How do you grip a surface made of loops, where much of what is on offer is glycine, alanine, proline and bare backbone? That was the problem posed by this site on a bacterial 2-iminobutanoate/2-iminopropanoate deaminase. A few larger hydrophobic side chains and a few charges interrupted the surface, and the binder facing it was a nanobody. The structures and binding outcomes you will see were all predicted by computer, and none was measured.

Here is the target: MKELIASEYAPAAIGPYSHGTTYGDLIFTSGQLPVDSATGKVVEGGITAQSHQSLTNLKHVLEAGNGSLDTVLKTTCYLANISDFAEFNKVYAEFFQKDCPARSCFAVKDLPLGVLIEVEAIASKK

And here is the starting nanobody: QLQLVESGGGLVQAGGSLRLSCTASGSSYTMGWFRQGPGKEREFVASIWIYSGRTYYADSVKGRFTISRDNAKNTLYLQMNSLKSEDTAVYYCAAFTITSGGAQKEHWGKGTRVTVSS

Co-folded model of the target and the binder:
């Protein structure tokens, strides 16, 4: 049976979607934007700060679904500019250090709120 | 253009209460209160996420201030109890929207002054 995930530590939904969903042992997260959950603002500091915030929001949603960064199976990472890949990758390595998940990373035309990065994950429960 | 109009500021004794109001001319996905005290940078006070109703508070006001919203009147409130001299500031209403082009836009009121006398 499908179950819904909500985390008070990740930005609240602004439309018809959930932070994530679970079915059996699988967790699916929404794409995590680099937004401060308290204020609703896109964080300042360019790709470095935005990568850190997006991945932090992802971590919170995973935890709310009884997963963790260590149980992630696949990430999908959307960049506004492919030239940001190296810097994004440096921040990403702070979150995924060992036994890293499968990953797709590519540039897109536009991202919501004009952000530089959005990250989603498929994970298992602990 | 989203318009935000604050009211309810004034002079109050320490330990007293005030309620601030902010009327918005349109919708947003969050609304909140920020404040700027004498010689200080603007700081976050409280927020409410419009779709979910979830609220957040700065540690300095938690338990004393309550944010709420009247959806029918499109009005945001900040109930401030047990006021301290440290709460003296200009209080700004803020709202965050998504433009038709998908970008974030910040909207700020002109502010309402709160002075807490000891």

I number both chains sequentially, without an antibody numbering scheme. Each variant was made from, and compared with, the best design so far, which I'll call the working design.

With Phe96→Tyr, the binder's predicted hold on the target tightened. At the base of CDR3, the phenylalanine had rested against the target's Thr39 and Lys41, and the tyrosine kept only the Lys41 contact. A hydroxyl may have suited these polar surroundings, but no new hydrogen bond appeared to explain the gain. This became the working design.

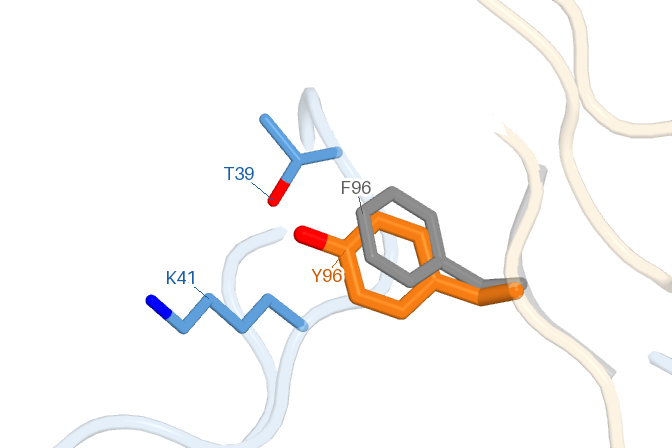
Phe96→Tyr beside target Thr39 and Lys41, with the old side chain in gray, the new one in orange and target residues in blue. Throughout, dashed lines are the polar contacts of just the one model drawn; a bond that most other predictions lack is treated as absent in the text.

The Tyr96→Gln variant's computed affinity increased. Glutamine stayed against target Lys41 and also reached Gly40. Elsewhere, the binder's Trp49 and Glu106 gained packing with target Val35 and Lys41 respectively, while its Phe44 left Thr39 and its Gln104 lost a hydrogen bond to Gly40. Perhaps a flexible, polar side chain let the surfaces settle together. The glutamine was carried forward.

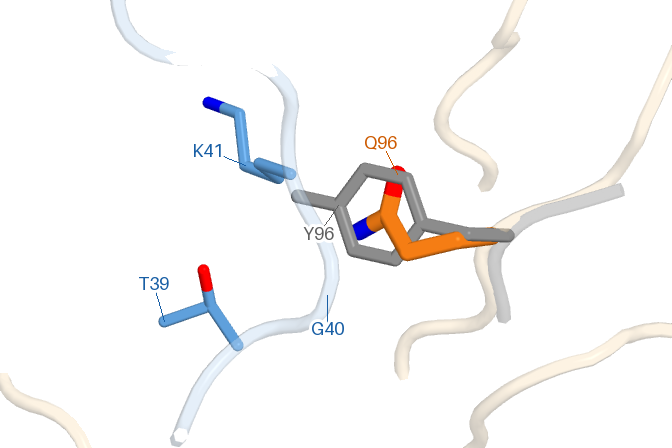
Tyr96→Gln beside target Thr39, Gly40 and Lys41.

Introducing Glu106→Trp was predicted to lower binding sharply. This glutamate, late in CDR3, had lain against target Lys41 and formed a salt bridge with it. The variant could not be placed reliably on the target, so I can only infer that the lost charge, the added bulk or both were responsible. Glutamate stayed.

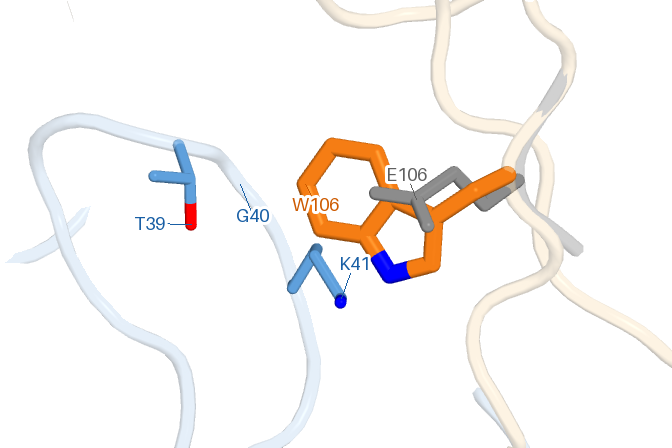
Glu106→Trp overlaid on the earlier pose, with target Thr39, Gly40 and Lys41.

Tyr51→Glu, by the prediction, probably made a much worse binder. The CDR2 tyrosine had covered target Ile14 and Gly15, and with glutamate no dependable complex emerged. A carboxylate would plausibly pay to shed its water against a patch offering no opposite charge. The mutation was dropped.

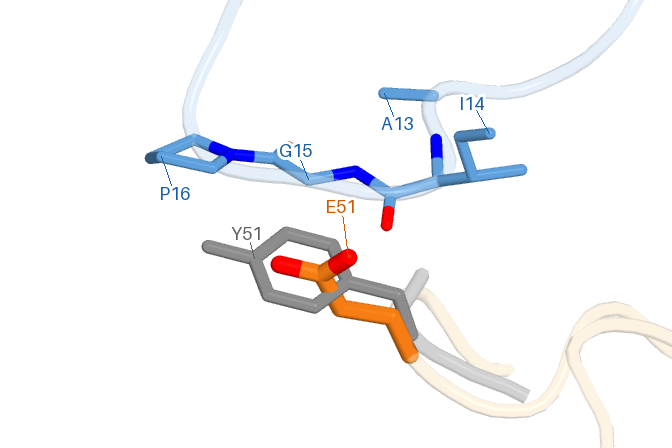
Tyr51→Glu overlaid on the earlier pose, with target Ala13 through Pro16.

With Tyr51→Ile + Tyr56→Leu + Gly102→Arg, the modelled hold loosened greatly. Besides Tyr51's packing, this put at risk Tyr56's hydrogen bond to the backbone of target Glu8 and its contact with Ser37 and Ala38. In CDR3, Gly102 had bonded backbone to backbone with target Leu113 and Gly114. With no trustworthy structure, I can't divide the blame, and none of the three was kept.

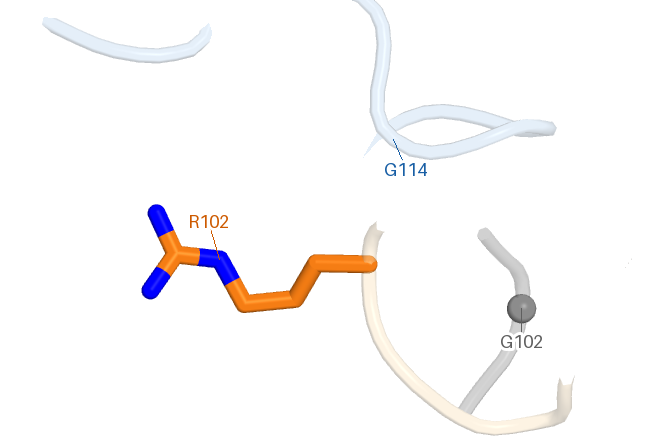
Gly102→Arg overlaid on the earlier pose, near target Gly114.

The expected affinity of the Ser52→Phe + Gln104→Trp + Glu106→Trp variant decreased steeply. Ser52, in CDR2, had only grazed target Ala12 and Ala13, whereas Gln104, in CDR3, had both packed and hydrogen-bonded with target Val42 and Leu113. No clear binding arrangement remained. Since Glu106→Trp had been very damaging alone, this discarded variant said little about the other two mutations.

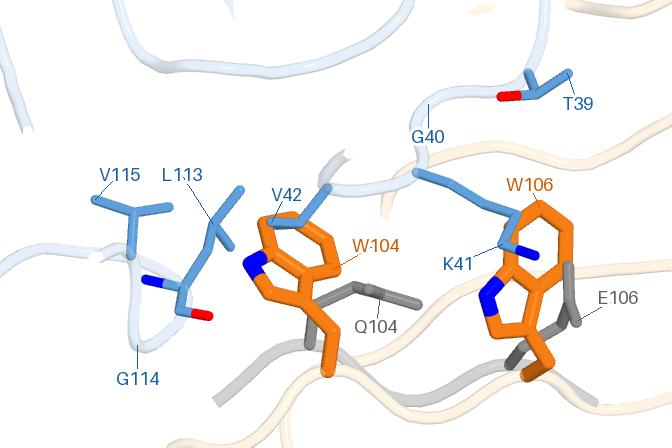
Gln104→Trp + Glu106→Trp overlaid on the earlier pose, with target Thr39 through Val42 and Leu113 through Val115.

Introducing Tyr29→Trp greatly lowered predicted binding. This CDR1 tyrosine had bridged separate target loops, touching Ile14, Gly40 and Leu113 and hydrogen-bonding to the Gly40 backbone. Tryptophan left the binder's placement uncertain. Although aromatic, it is larger and carries its hydrogen-bond donor elsewhere, so it may not have fitted that junction. Tyrosine remained.

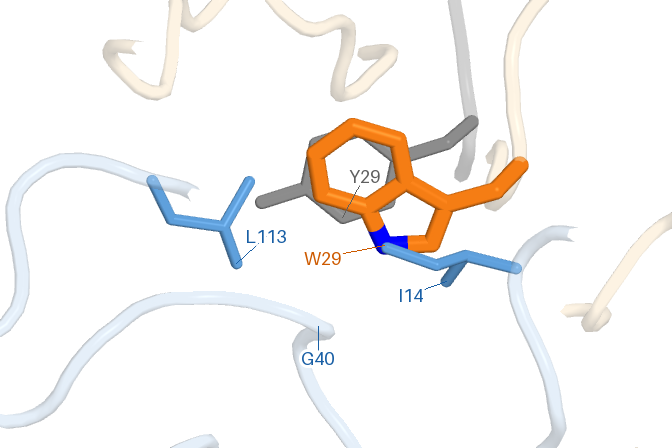
Tyr29→Trp with target Ile14, Gly40 and Leu113.

Ser47→Gly was predicted to give a far poorer binder. On the strand leading into CDR2, the serine had hydrogen-bonded to the backbone of target Ala38. Glycine has no hydroxyl and also makes a strand more flexible. Either could have mattered, though there was no reliable complex to inspect, and serine was retained.

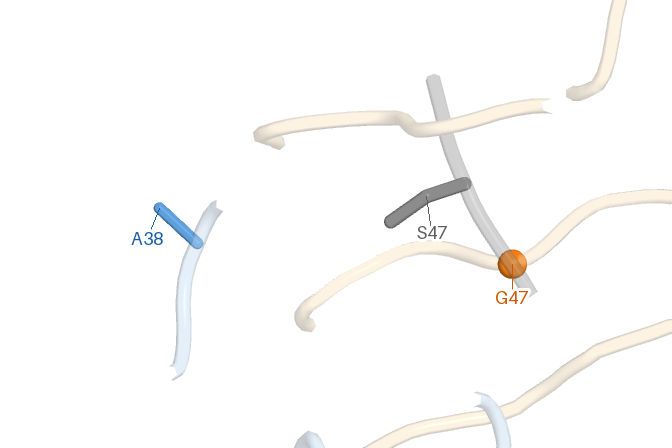
Ser47→Gly beside target Ala38.

With Tyr29→Leu, the computed hold loosened a great deal. Leucine still touched target Ile14 but lost Leu113 and Gly40, hydrogen bond included. The binder's Gln96 also came off Gly40, although its Gln104 regained a hydrogen bond there. Taken with the tryptophan result, this suggested that tyrosine's particular reach and hydroxyl mattered, and the working design kept it.

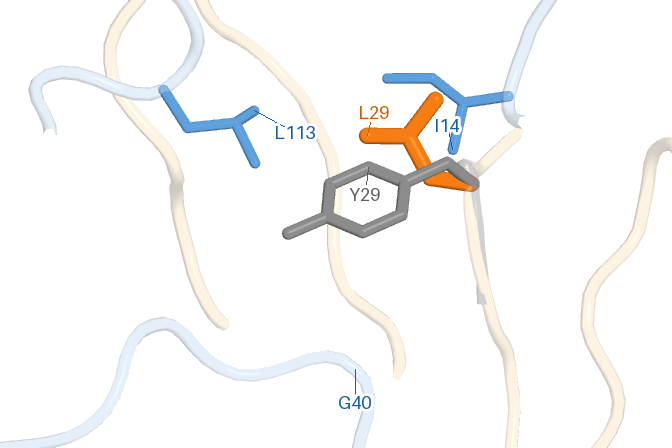
Tyr29→Leu with target Ile14, Gly40 and Leu113.

The Tyr29→Ala + Ser47→Asp + Tyr51→Phe variant's predicted affinity fell heavily. Alanine removed the ring bridging the target's loops, aspartate put a charge where serine had bonded to target Ala38, and phenylalanine removed a hydroxyl near Ile14 and Gly15. The first two positions had already looked sensitive, but no credible structure emerged and the effects could not be separated. The set was discarded.

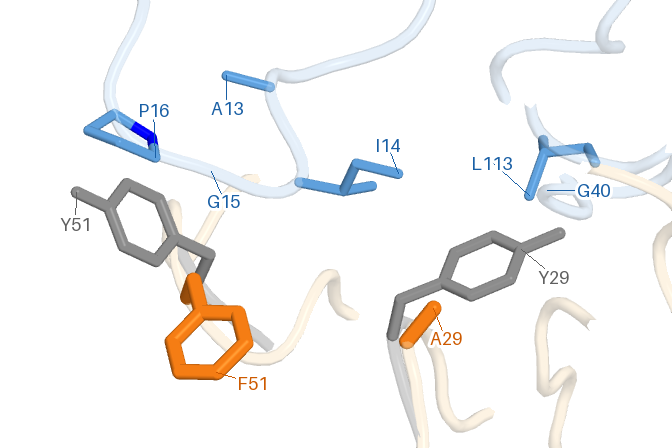
Tyr29→Ala + Tyr51→Phe overlaid on the earlier pose, with target Ala13 through Pro16, Gly40 and Leu113.

Introducing Gln104→Met was expected to lower binding severely. Glutamine had lain against target Val42 and Leu113, bonding to the Val42 backbone through its side chain and to Leu113 through its main chain. Methionine is similar in size but lacks the amide, and it gave no convincing complex. I infer that the polar group mattered. Glutamine stayed.

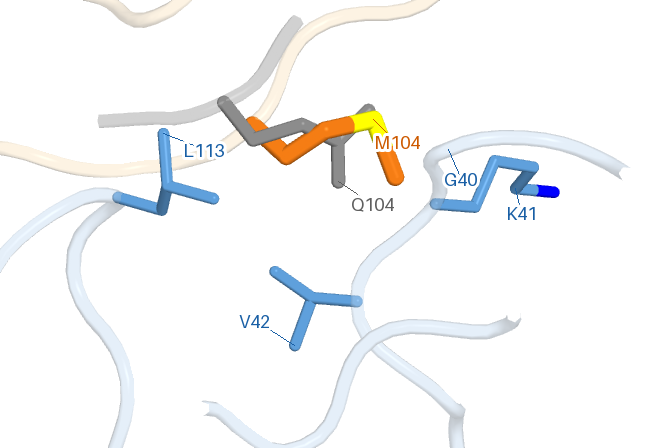
Gln104→Met overlaid on the earlier pose, with target Gly40, Lys41, Val42 and Leu113.

Thr30→Phe + Gln96→Tyr + Ala103→Lys, as modelled, probably made a better binder. In CDR1, Thr30 had merely brushed target Thr39 and Gly40, whereas phenylalanine lay across Ala38, Thr39 and Gly40. Tyr96 kept the Gly40 and Lys41 contacts and added a hydrogen bond to the Thr39 backbone. Lys103, like the alanine before it, hardly met target Leu113 and Gly114.

Around them, the binder's Phe34 and Phe44 picked up target Lys41 and Thr39 respectively, and its Gln104 bonded to Gly40, while its Tyr29 lost Gly40 and its Tyr51 lost Ile14. Notice that tyrosine had earlier trailed glutamine at position 96. Its new neighbours may have changed that preference, or simply outweighed it. All three mutations entered the working design, with no way to credit any one.

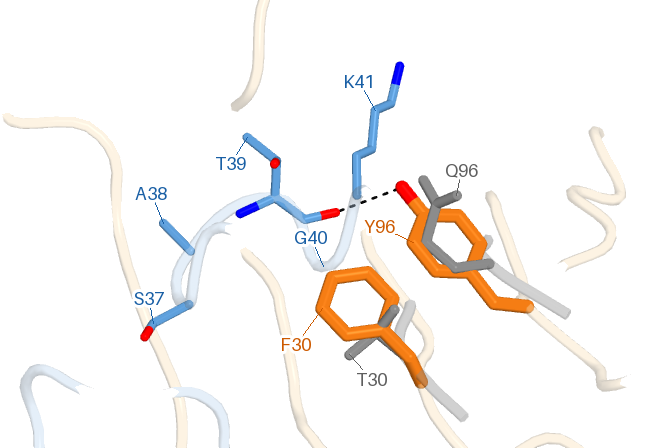
Thr30→Phe + Gln96→Tyr with target Ser37 through Lys41.

With Tyr56→Leu, the predicted hold loosened. On the strand leaving CDR2, leucine kept contact with target Ala38 but lost Ser37 and the hydrogen bond to the Glu8 backbone. The binder's Phe30 and Trp49 also lost some packing. New hydrogen bonds from its Arg54 to target Glu8 and Ala10, and from its Gln104 to Val42, apparently did not compensate, and tyrosine was retained.

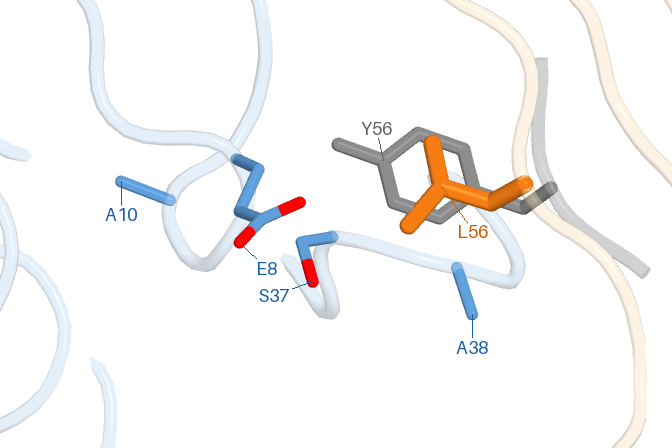
Tyr56→Leu with target Glu8, Ala10, Ser37 and Ala38.

The Tyr29→His + Ser47→Asn + Tyr51→Arg variant's computed affinity decreased drastically. In the working design, Tyr29 touched target Ile14, Ser47 bonded to Ala38, and Tyr51 rested on Gly15 and Pro16. More polar groups at 29 and 51 may have suited those nonpolar contacts poorly, but the geometry was too uncertain to tell. Nothing was carried forward.

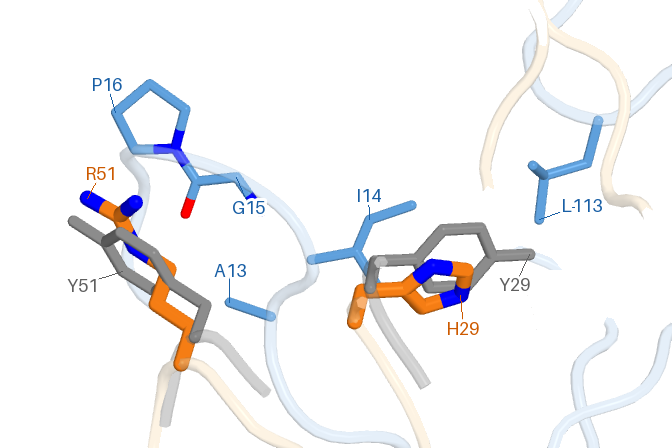
Tyr29→His + Tyr51→Arg with target Ala13 through Pro16 and Leu113.

Introducing Gly102→Val lowered modelled binding sharply. Yet the main-chain hydrogen bond to target Leu113 survived, and the only contact lost was between binder Phe34 and target Lys41. The contacts don't explain so large a drop. Possibly CDR3 needed a backbone shape that glycine adopts easily and a branched residue resists. Glycine stayed.

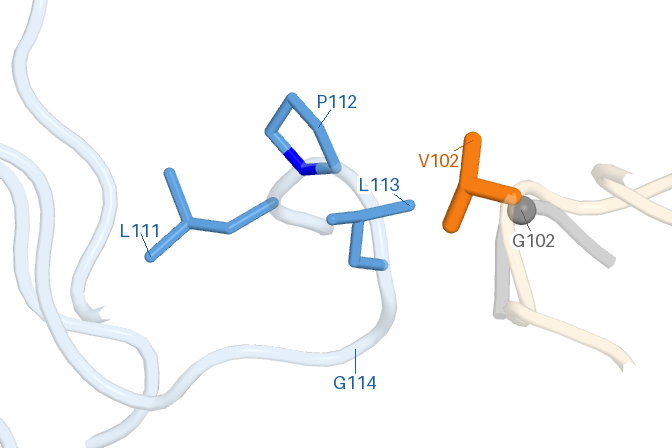
Gly102→Val with target Leu111 through Gly114.

Tyr51→Leu came out of the prediction as probably a better binder. Tyrosine had touched target Gly15 and Pro16, while leucine touched only Gly15, so added contact was not the explanation. A compact, uncharged side chain may have sat more comfortably against this loop, which would also fit the earlier loss with glutamate. Leucine joined the working design.

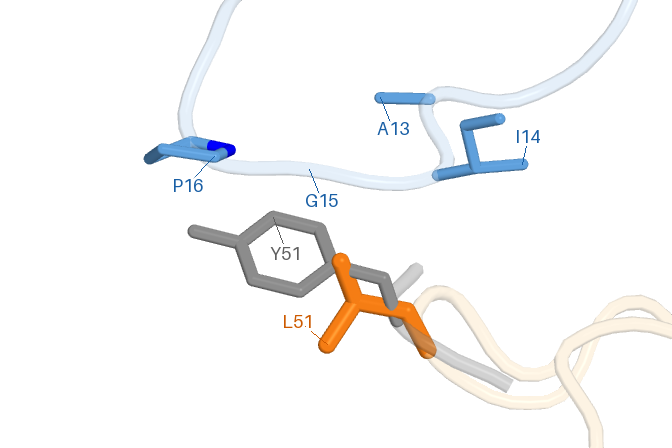
Tyr51→Leu with target Ala13 through Pro16.

With Ser52→Trp, the expected hold loosened. Serine had skimmed target Ala12, and tryptophan only skimmed Ala13. The large ring found no real packing, though these light contacts leave the loss itself unexplained. Serine was kept.

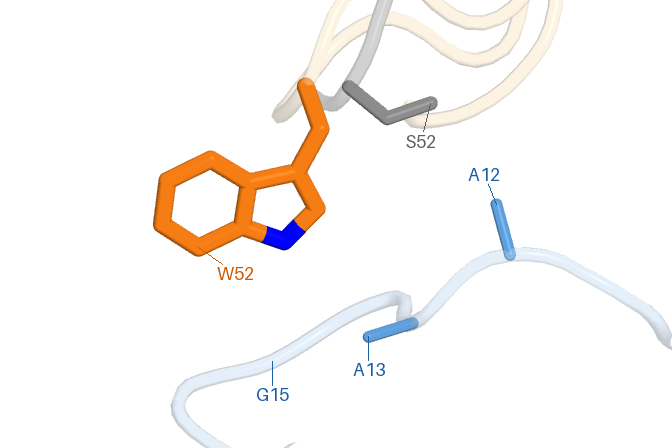
Ser52→Trp with target Ala12, Ala13 and Gly15.

The best design overall therefore carried Thr30→Phe + Tyr51→Leu + Phe96→Tyr + Ala103→Lys relative to the start. It was predicted to bind far better than the starting nanobody, and its interface was modelled with confidence.

Here is its sequence: QLQLVESGGGLVQAGGSLRLSCTASGSSYFMGWFRQGPGKEREFVASIWILSGRTYYADSVKGRFTISRDNAKNTLYLQMNSLKSEDTAVYYCAAYTITSGGKQKEHWGKGTRVTVSS

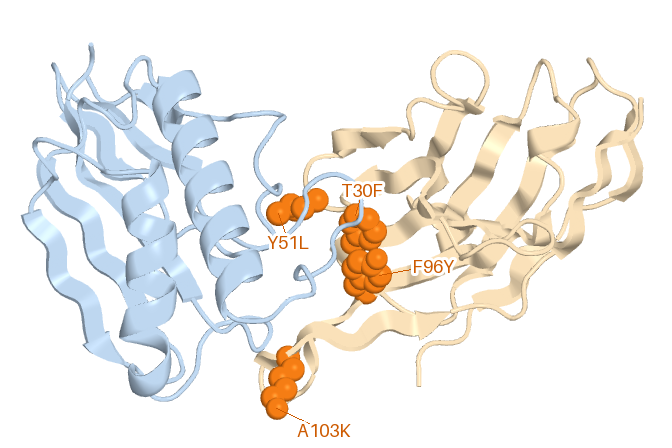
The whole final complex, with the target in pale blue, the binder in pale orange and side chains that differ from the start as orange spheres.

So what did this target want? The predictions favored a binder that hydrogen-bonded to exposed backbone and surrounded those bonds with aromatic rings. The binder's Ser47 bonded to target Ala38, Tyr56 to Glu8, Tyr96 to Thr39 and Gln104 to Gly40, with glutamine also serving well at 96 in an earlier setting. Its Phe30, Phe34, Phe44 and Trp49 covered the target loop around Ala38 and Thr39, although Phe30 was never tested alone and the other three were never varied.

At the remaining key binder positions, the predictions favored tyrosine at 29 against target Ile14, a compact nonpolar leucine at 51 against Gly15, glycine at 102 beside Leu113, and glutamate at 106 to pair with Lys41. They argued against removing the polar groups at 47, 56 or 104, placing a negative charge at 51, exchanging Tyr29 for tryptophan or leucine, and adding bulk at 52, 102 or 106.